# Design review: a minibinder against a VapB-type antitoxin

Target, a VapB-type antitoxin from Sulfolobaceae: MEPLKVKLSSGKEIVIDENVITVLNKYARTLLTLEGVAKEINLSGWEEAYDLIKSVPSWVLWTPLEMQKRSG

Starting binder, 84 residues: GRTYRAVIKSSEVVEDENGILWEVFTFVDEDGNTLTVEYSENAEYEYIDPPPPAITFIDEDGRTVTIERDIDKPDSRIYYVYIN

The two are predicted to dock like this:
Amino acid sequence: MEPLKVKLSSGKEIVIDENVITVLNKYARTLLTLEGVAKEINLSGWEEAYDLIKSVPSWVLWTPLEMQKRSG
Amino acid sequence: GRTYRAVIKSSEVVEDENGILWEVFTFVDEDGNTLTVEYSENAEYEYIDPPPPAITFIDEDGRTVTIERDIDKPDSRIYYVYIN
């Protein structure tokens, strides 16, 4: 299966690979901030992280990676 | 129903005796009380697409639980937990 890509409002494309999913799962479940998300996946700042979070399907945030791999 | 303004303490995925996966959230509310909510991989739940990102599920007691992380402030660590 090819990885999901999302296009941000800026026009930038982000590949939603396992690393990105891991970070977004962590964002939903920990004290990680939007600035923290940007740092972990090398985005320009919290605004871009916010854009990304609004652009991905909600399962990227809310389906635990362990459950995703199980259905796999 | 009740609304709690809380900070997350922990989350974990565990497997029960029947092999069913559960996600368990533990929050600490404004009064310092621990709030624990959980759902199984088989629970009835839905995702709320933007904005804000949230999950809603039916717990074992038949209550509707919504968990929403505050994203209005980039440094926020606050969650809103709604239980009906």
């Amino acid at each position: 299966m090819e990885p999901l890509k999302v296009k941000l409002s800026s026009g930038k494309e982000i590949v939603i690979d396992e690393n990105v999913i891991t970070v977004l799962n962590k964002y939903a479940r920990t004290l990680l901030t939007l600035e923290g998300v940007a740092k972990e996946i090398n985005l320009s700042g919290w605004e871009e992280a916010y854009d990304l979070i609004k652009s991905v399907p909600s399962w990227v945030l809310w389906t635990p990676l362990e459950m995703q791999k199980r259905s796999g | 129903g009740r609304t709690y303004r809380a900070v997350i303490k922990s989350s974990e995925v565990v497997e029960d005796e029947n092999g069913i996966l559960w996600e368990v959230f533990t929050f600490v509310d404004e009064d310092g009380n621990t709030l624990t909510v959980e759902y199984s991989e088989n629970a009835e739940y839905e995702y709320i697409d933007p904005p804000p990102p949230a999950i809603t599920f039916i717990d074992e007691d038949g209550r509707t639980v919504t968990i929403e992380r505050d994203i209005d402030k980039p440094d926020s660590r606050i969650y809103y937990v709604y239980i009906n």

The site on the target was largely helical. It took in the stretch from Tyr27 to Glu35, a face bearing Trp46, Tyr50, Ile53 and Lys54, and the run from Ser58 through Trp62 to Arg70. The binder met it with β-strands and their connecting loops.

All structures and binding effects described here were calculated, not observed. Each round tested one edit against the incumbent, the best design up to that point.

## Round 1: Ala6 to Val

Changing Ala6 to Val in the binder's first strand left predicted binding about level, and the starting design remained the incumbent. Valine generally suits strands, but neither side chain made lasting contact with the target.

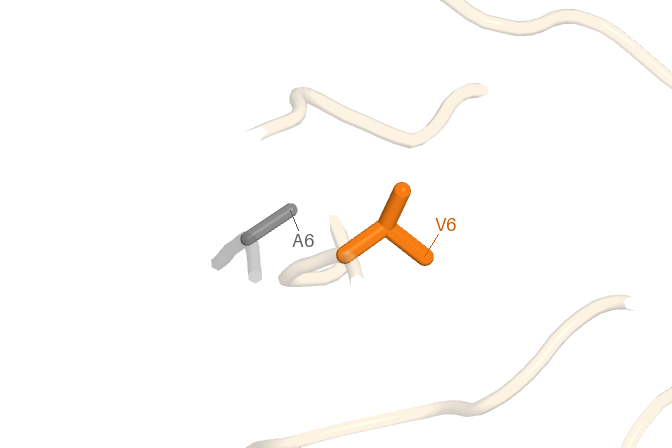
Ala6 to Val, with no target residue near enough to draw; throughout the close-ups, the old side chain is gray, the new one orange and target residues blue. Here and below, any dashes link polar atoms that lie close in one sampled model; the discussion ignores those that don't recur across predictions.

## Round 2: Glu41 to Gln

Glu41 to Gln, in a binder loop, was predicted to be tolerated but brought no advantage and was not kept. The glutamate had rested against target Met67 and formed a salt bridge with target Arg70. Neutral glutamine held neither contact, which suggests that this charge pair contributed little.

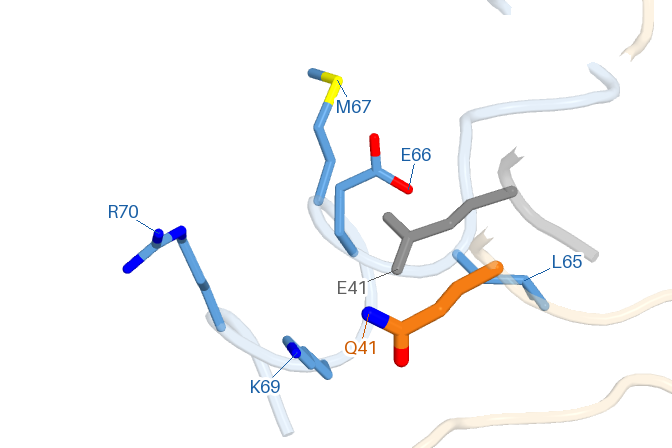
Glu41 to Gln, beside target Met67, Lys69 and Arg70.

## Round 3: Tyr39 to Trp

Tyr39 to Trp, in the binder's third strand, gave a predicted gain and became the incumbent. Tyrosine had only grazed target Arg29, Trp62 and Pro64, whereas tryptophan settled against target Pro64 and Met67. Its broader ring probably covered nonpolar surface that tyrosine could not reach well.

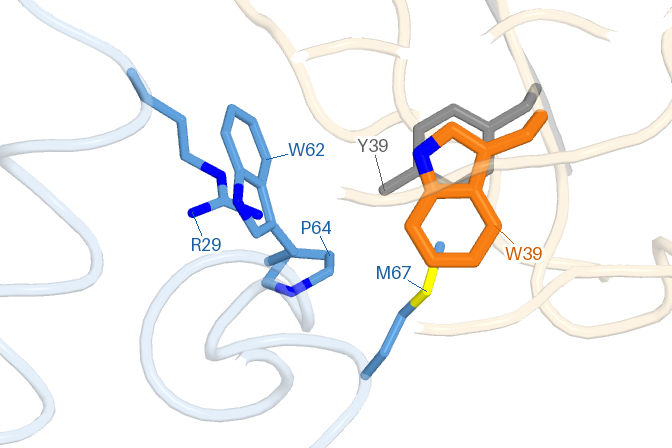
Tyr39 to Trp, among target Arg29, Trp62, Pro64 and Met67.

## Round 4: Glu60 to Pro

With Glu60 changed to Pro in a binder loop, the modelled interface improved, and the edit was carried forward alongside Trp39. Neither residue engaged the target, so contacts do not explain the result. Proline may have steadied the loop by restricting its backbone.

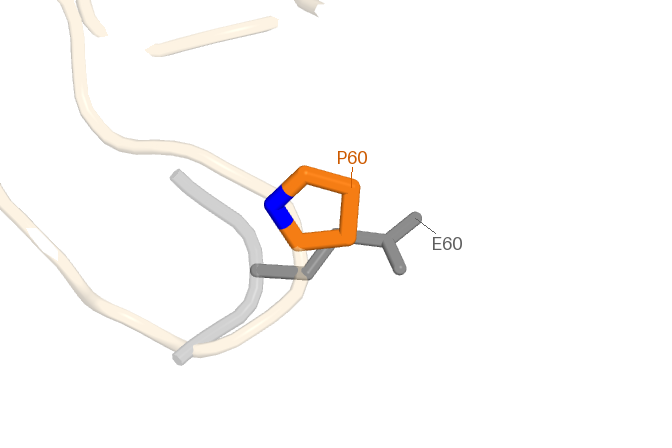
Glu60 to Pro, with no target residue close enough to show.

## Round 5: Arg77 to Leu

Replacing the binder's loop residue Arg77 with Leu produced a large predicted loss. Arginine had lain against target Leu31 and hydrogen-bonded to its backbone. Leucine, whose side chain cannot donate such a bond, touched target Thr30 instead. Farther away, binder Pro53 lost its contacts with target Ile53 and Trp62, so the effect seems to have spread across the interface.

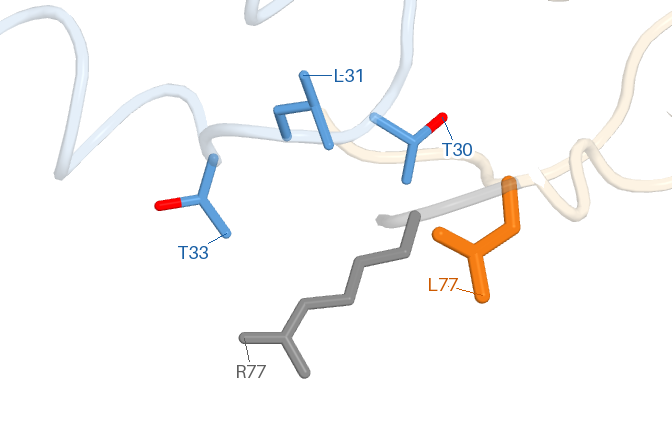
Arg77 to Leu, near target Thr30, Leu31 and Thr33.

## Round 6: Ile8 to Ala

Ile8 to Ala, in the binder's first strand, was strongly disfavored by the calculation. Isoleucine had fitted against target Arg29 and Thr30, which alanine scarcely reached. Binder Arg69 also lost its hydrogen bonds to the backbone of target Thr30 and Leu32. The bulk of isoleucine probably helped seat this part of the target for those bonds.

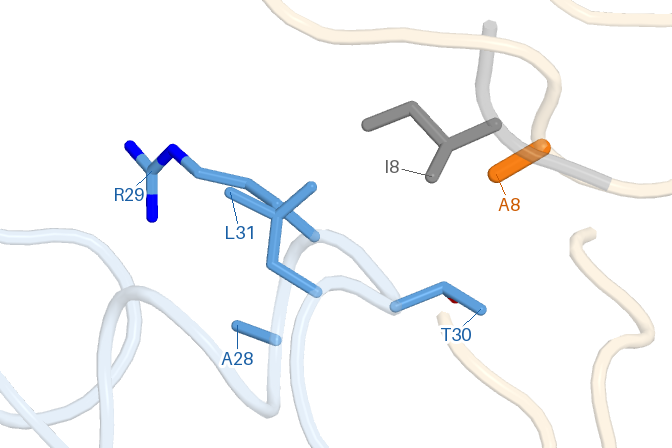
Ile8 to Ala, facing target Ala28, Arg29, Thr30 and Leu31.

## Round 7: Leu21 to Asn

The edit of Leu21 to Asn in the binder's second strand was predicted to be damaging. Leucine had spanned target Glu66, Met67 and Arg70, while asparagine retained only Met67. The backbone hydrogen bond from nearby binder Gly19 to target Arg70 also went. A small polar amide was probably a poorer partner for methionine and the hydrocarbon stems of the charged residues.

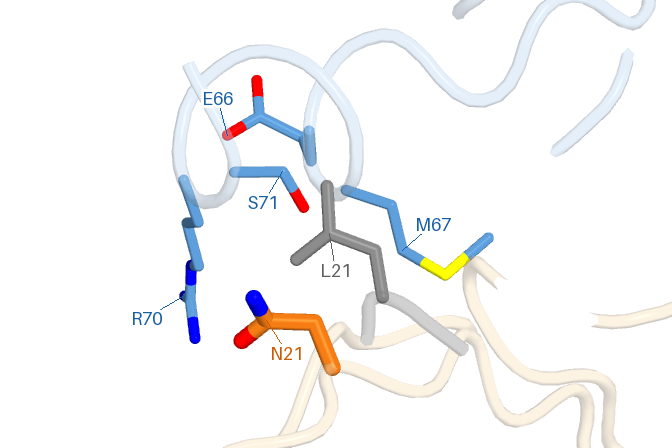
Leu21 to Asn, alongside target Glu66, Met67 and Arg70.

## Round 8: Glu23 to Trp

When Glu23 in the binder's second strand became Trp, the modelled interface deteriorated sharply. Glutamate had formed a salt bridge with target Arg29 and touched target Pro64. Tryptophan lay against target Arg29, Trp62 and Pro64, but the salt bridge was gone, and binder Trp39 lost its hold on target Pro64 and Met67. The new ring apparently gained its contacts at the expense of more useful ones.

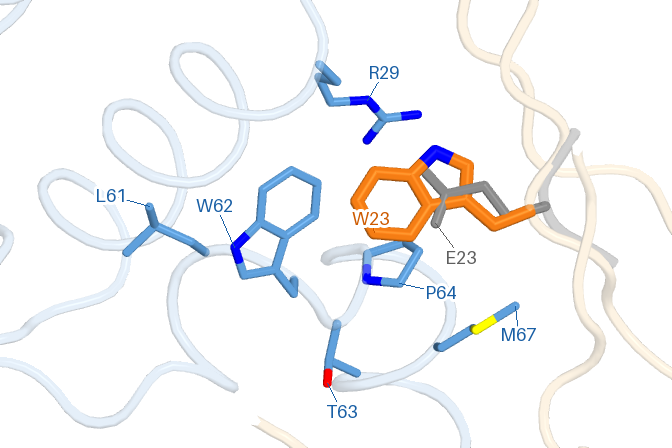
Glu23 to Trp, surrounded by target Arg29, Trp62, Pro64 and Met67.

## Round 9: Pro53 to Gly

A large predicted loss followed the change of binder Pro53, a loop residue, to Gly. Proline had nestled among target Ile53, Ser58 and Leu61, with a backbone hydrogen bond to target Trp62. Glycine kept none of this, and neighboring binder Ala54 lost its backbone bond to target Ser58. The ring likely supplied both a nonpolar fit and the local backbone shape.

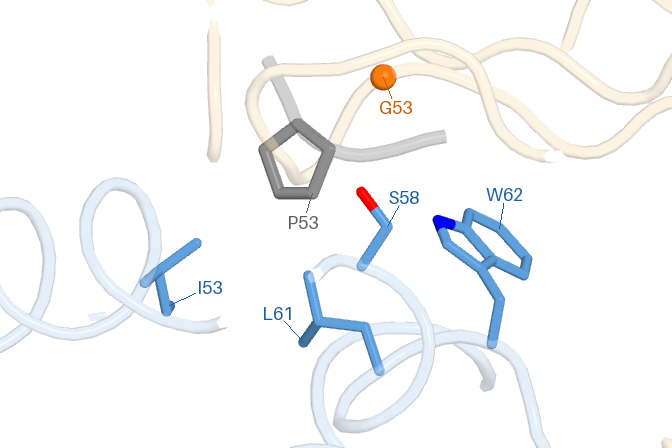
Pro53 to Gly, opposite target Ile53, Ser58, Leu61 and Trp62.

## Round 10: Pro50 to Gly

Pro50 to Gly, in the same binder loop, was favored by the calculation and joined Trp39 and Pro60 in the incumbent. Neither residue had a stable target contact. Elsewhere, binder Pro74 gained contact and a backbone hydrogen bond with target Glu35, while binder Ile71 left target Tyr27 and Lys54, and binder Asp49 lost a hydrogen bond to target Ser58. Added flexibility may have let the binder settle differently, though these mixed changes do not establish a cause.

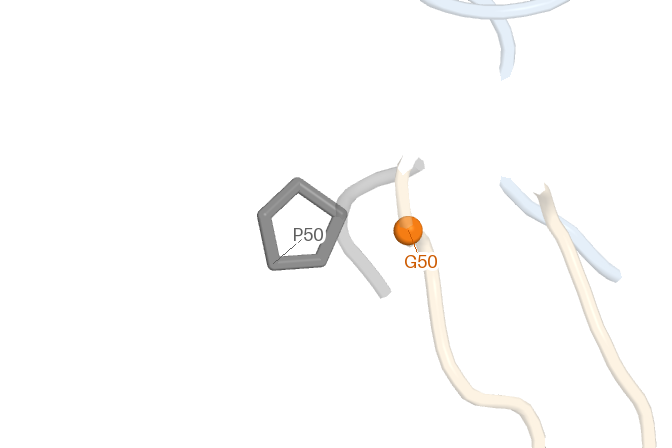
Pro50 to Gly, with no target residue within drawing range.

## Round 11: Ala6 to Val

Ala6 to Val, tried on the updated incumbent, again made no appreciable predicted difference and was not retained. This first-strand binder position still had no persistent contact with the target, so the extra methyl groups had no evident partner there.

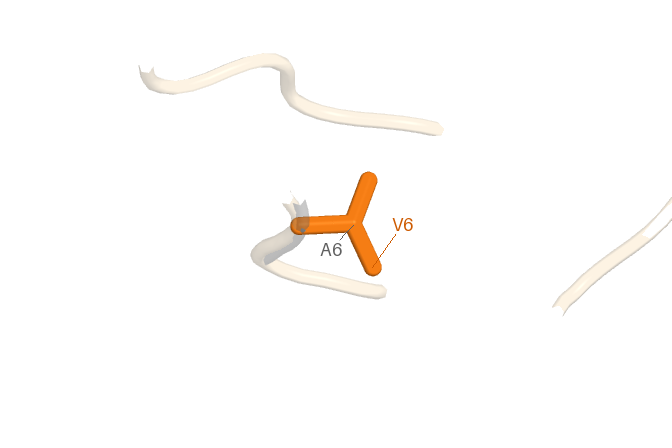
Ala6 to Val, again without a target residue near enough to draw.

## Round 12: Trp39 to Met

Exchanging Trp39 for Met in the binder's third strand was predicted to be highly damaging. The firm contacts with target Pro64 and Met67 gave way to glancing ones with those residues and target Trp62. Taken with the earlier tyrosine, this suggests that the patch called for a broad ring, and that nonpolar character alone was insufficient.

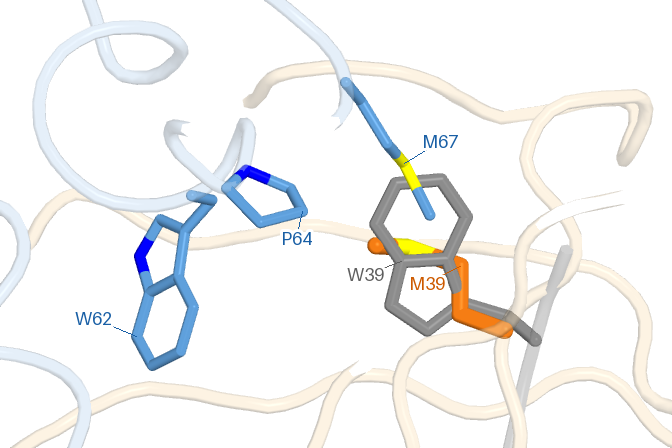
Trp39 to Met, next to target Trp62, Pro64 and Met67.

## Round 13: Ile71 to Pro

The modelled interface deteriorated greatly with Ile71 changed to Pro in a binder loop. Isoleucine had leaned on target Tyr50, whereas proline met it through a backbone hydrogen bond. Binder Pro74 found new partners, but binder Ile8 and Arg69 lost contacts with target Thr30. Proline may have reshaped the loop and shifted the binder's seating.

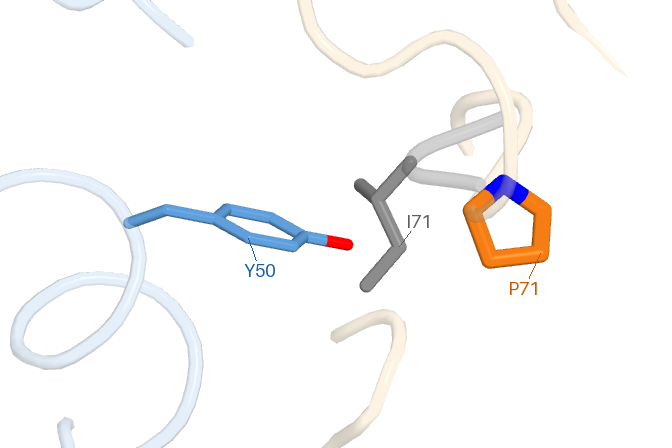
Ile71 to Pro, near target Tyr50, with the old binder superimposed on the new pose.

## Round 14: Glu23 to Asp

Shortening the binder's second-strand Glu23 to Asp brought a large predicted loss. Aspartate preserved the salt bridge to target Arg29 and the contact with target Pro64, and even added target Met67. However, binder Pro51, Pro53 and Arg69 lost contacts with target Lys54, Ile53 and Thr30, respectively. Maintaining the bridge with a shorter side chain may have pulled the rest of the interface out of alignment.

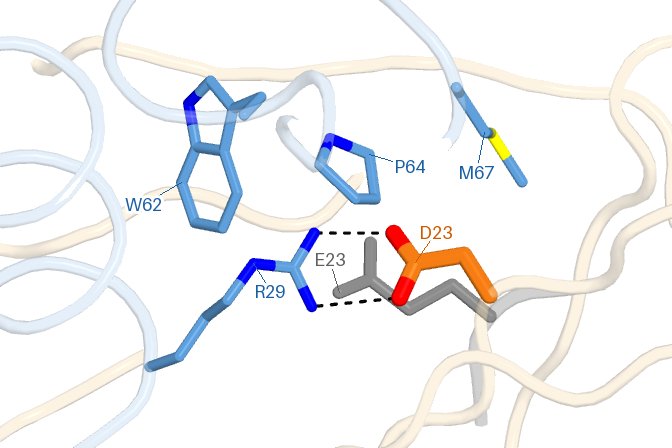
Glu23 to Asp, with target Arg29, Trp62, Pro64 and Met67.

## Round 15: Glu23 to Thr

Glu23 to Thr, at the same binder position, was heavily disfavored in the calculation. Short and uncharged, threonine gave up both the salt bridge to target Arg29 and the contact with target Pro64, and merely brushed target Met67. Binder Trp39 also lost Met67. A hydroxyl group apparently could not stand in for glutamate's reach and charge.

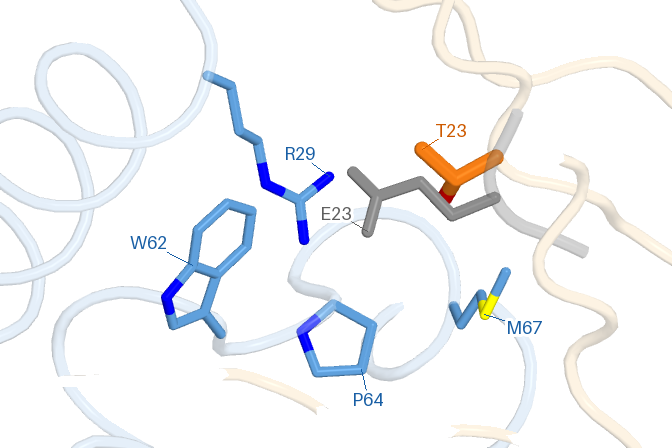
Glu23 to Thr, near target Arg29, Trp62, Pro64 and Met67.

## Round 16: Pro53 to Arg

Substituting Arg for the binder's loop residue Pro53 was predicted to be severely damaging. Arginine abandoned target Ile53 and Leu61 and only skimmed target Ser58 and Trp62. As with glycine, binder Ala54 lost its backbone bond to target Ser58. Both results point to a need for proline's compact, constrained shape.

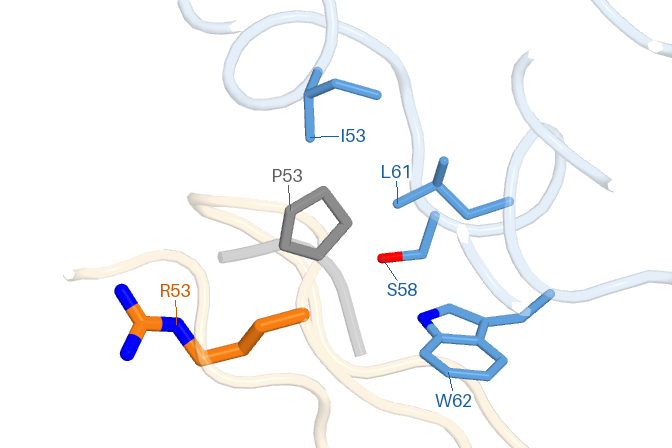
Pro53 to Arg, beside target Ile53, Ser58, Leu61 and Trp62.

## Round 17: Leu21 to Gly

Leu21 to Gly, in the binder's second strand, gave a predicted loss. Leucine's contacts with target Glu66, Met67 and Arg70 were replaced by faint ones with target Leu65 and Lys69. Binder Gly19 again lost its bond to target Arg70, and binder Val13 moved from target Pro64 and Glu66 to Leu65. As with asparagine, the missing nonpolar bulk seems to have loosened this helix's fit.

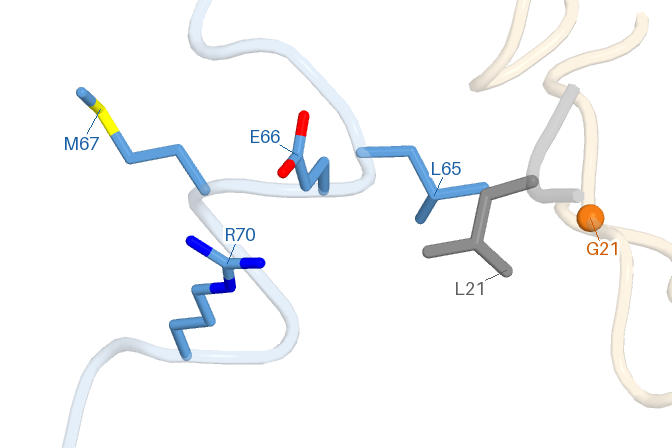
Leu21 to Gly, facing target Leu65, Glu66, Met67 and Arg70.

## Round 18: Glu23 to Val

With Val in place of binder Glu23, the modelled interface deteriorated markedly. Valine touched target Pro64 and Met67, but binder Trp39 lost both. A new hydrogen bond from binder Ser11 to target Arg29 evidently did not make up for this and the missing salt bridge. Across all the replacements here, glutamate's combination of length and charge appeared to matter.

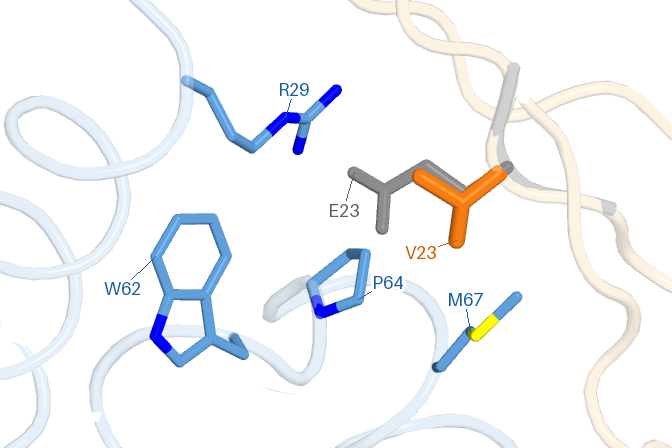
Glu23 to Val, among target Arg29, Trp62, Pro64 and Met67.

## The final design

The best design carried Tyr39 to Trp, Pro50 to Gly and Glu60 to Pro. It showed a large predicted gain over the start, and its interface was modelled with confidence.

Final sequence: GRTYRAVIKSSEVVEDENGILWEVFTFVDEDGNTLTVEWSENAEYEYIDGPPPAITFIDPDGRTVTIERDIDKPDSRIYYVYIN

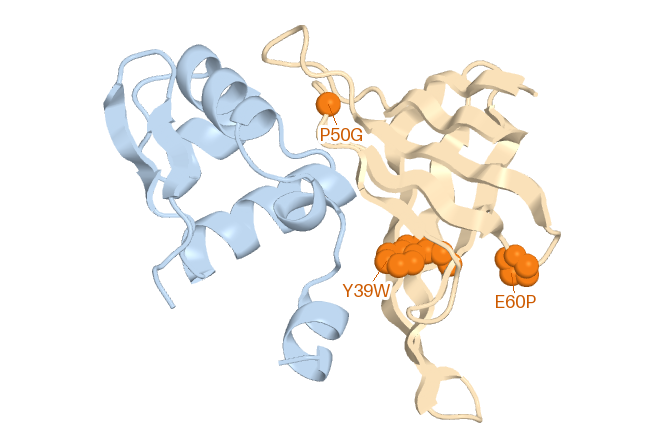
The final complex, with the target pale blue, the binder pale orange and side chains that differ from the start as orange spheres.

## What this target wants

Around target Pro64 and Met67, the predictions favored a broad tryptophan ring at binder position 39 and leucine at 21. Beside target Arg29, they favored a full-length glutamate at 23 and the bulk of isoleucine at 8. They also preferred proline at 53 against target Ile53 and Leu61, isoleucine at 71 against target Tyr50, and arginine at 77 bonding to the backbone of target Leu31.

Binder Phe25, Tyr47, Ile55, Ile67 and Tyr79 surrounded target Trp62, and binder Arg69 bonded to the target backbone from Tyr27 to Leu32, but these positions were never varied. Away from direct contact, the calculations favored glycine at binder position 50 and proline at 60, and were indifferent to valine at 6. The charge at 41 appeared dispensable.

The predictions argued against shrinking the nonpolar anchors, replacing Pro53 or Arg77, and putting proline at 71. They also disfavored every replacement tried for Glu23, even the one that kept its salt bridge.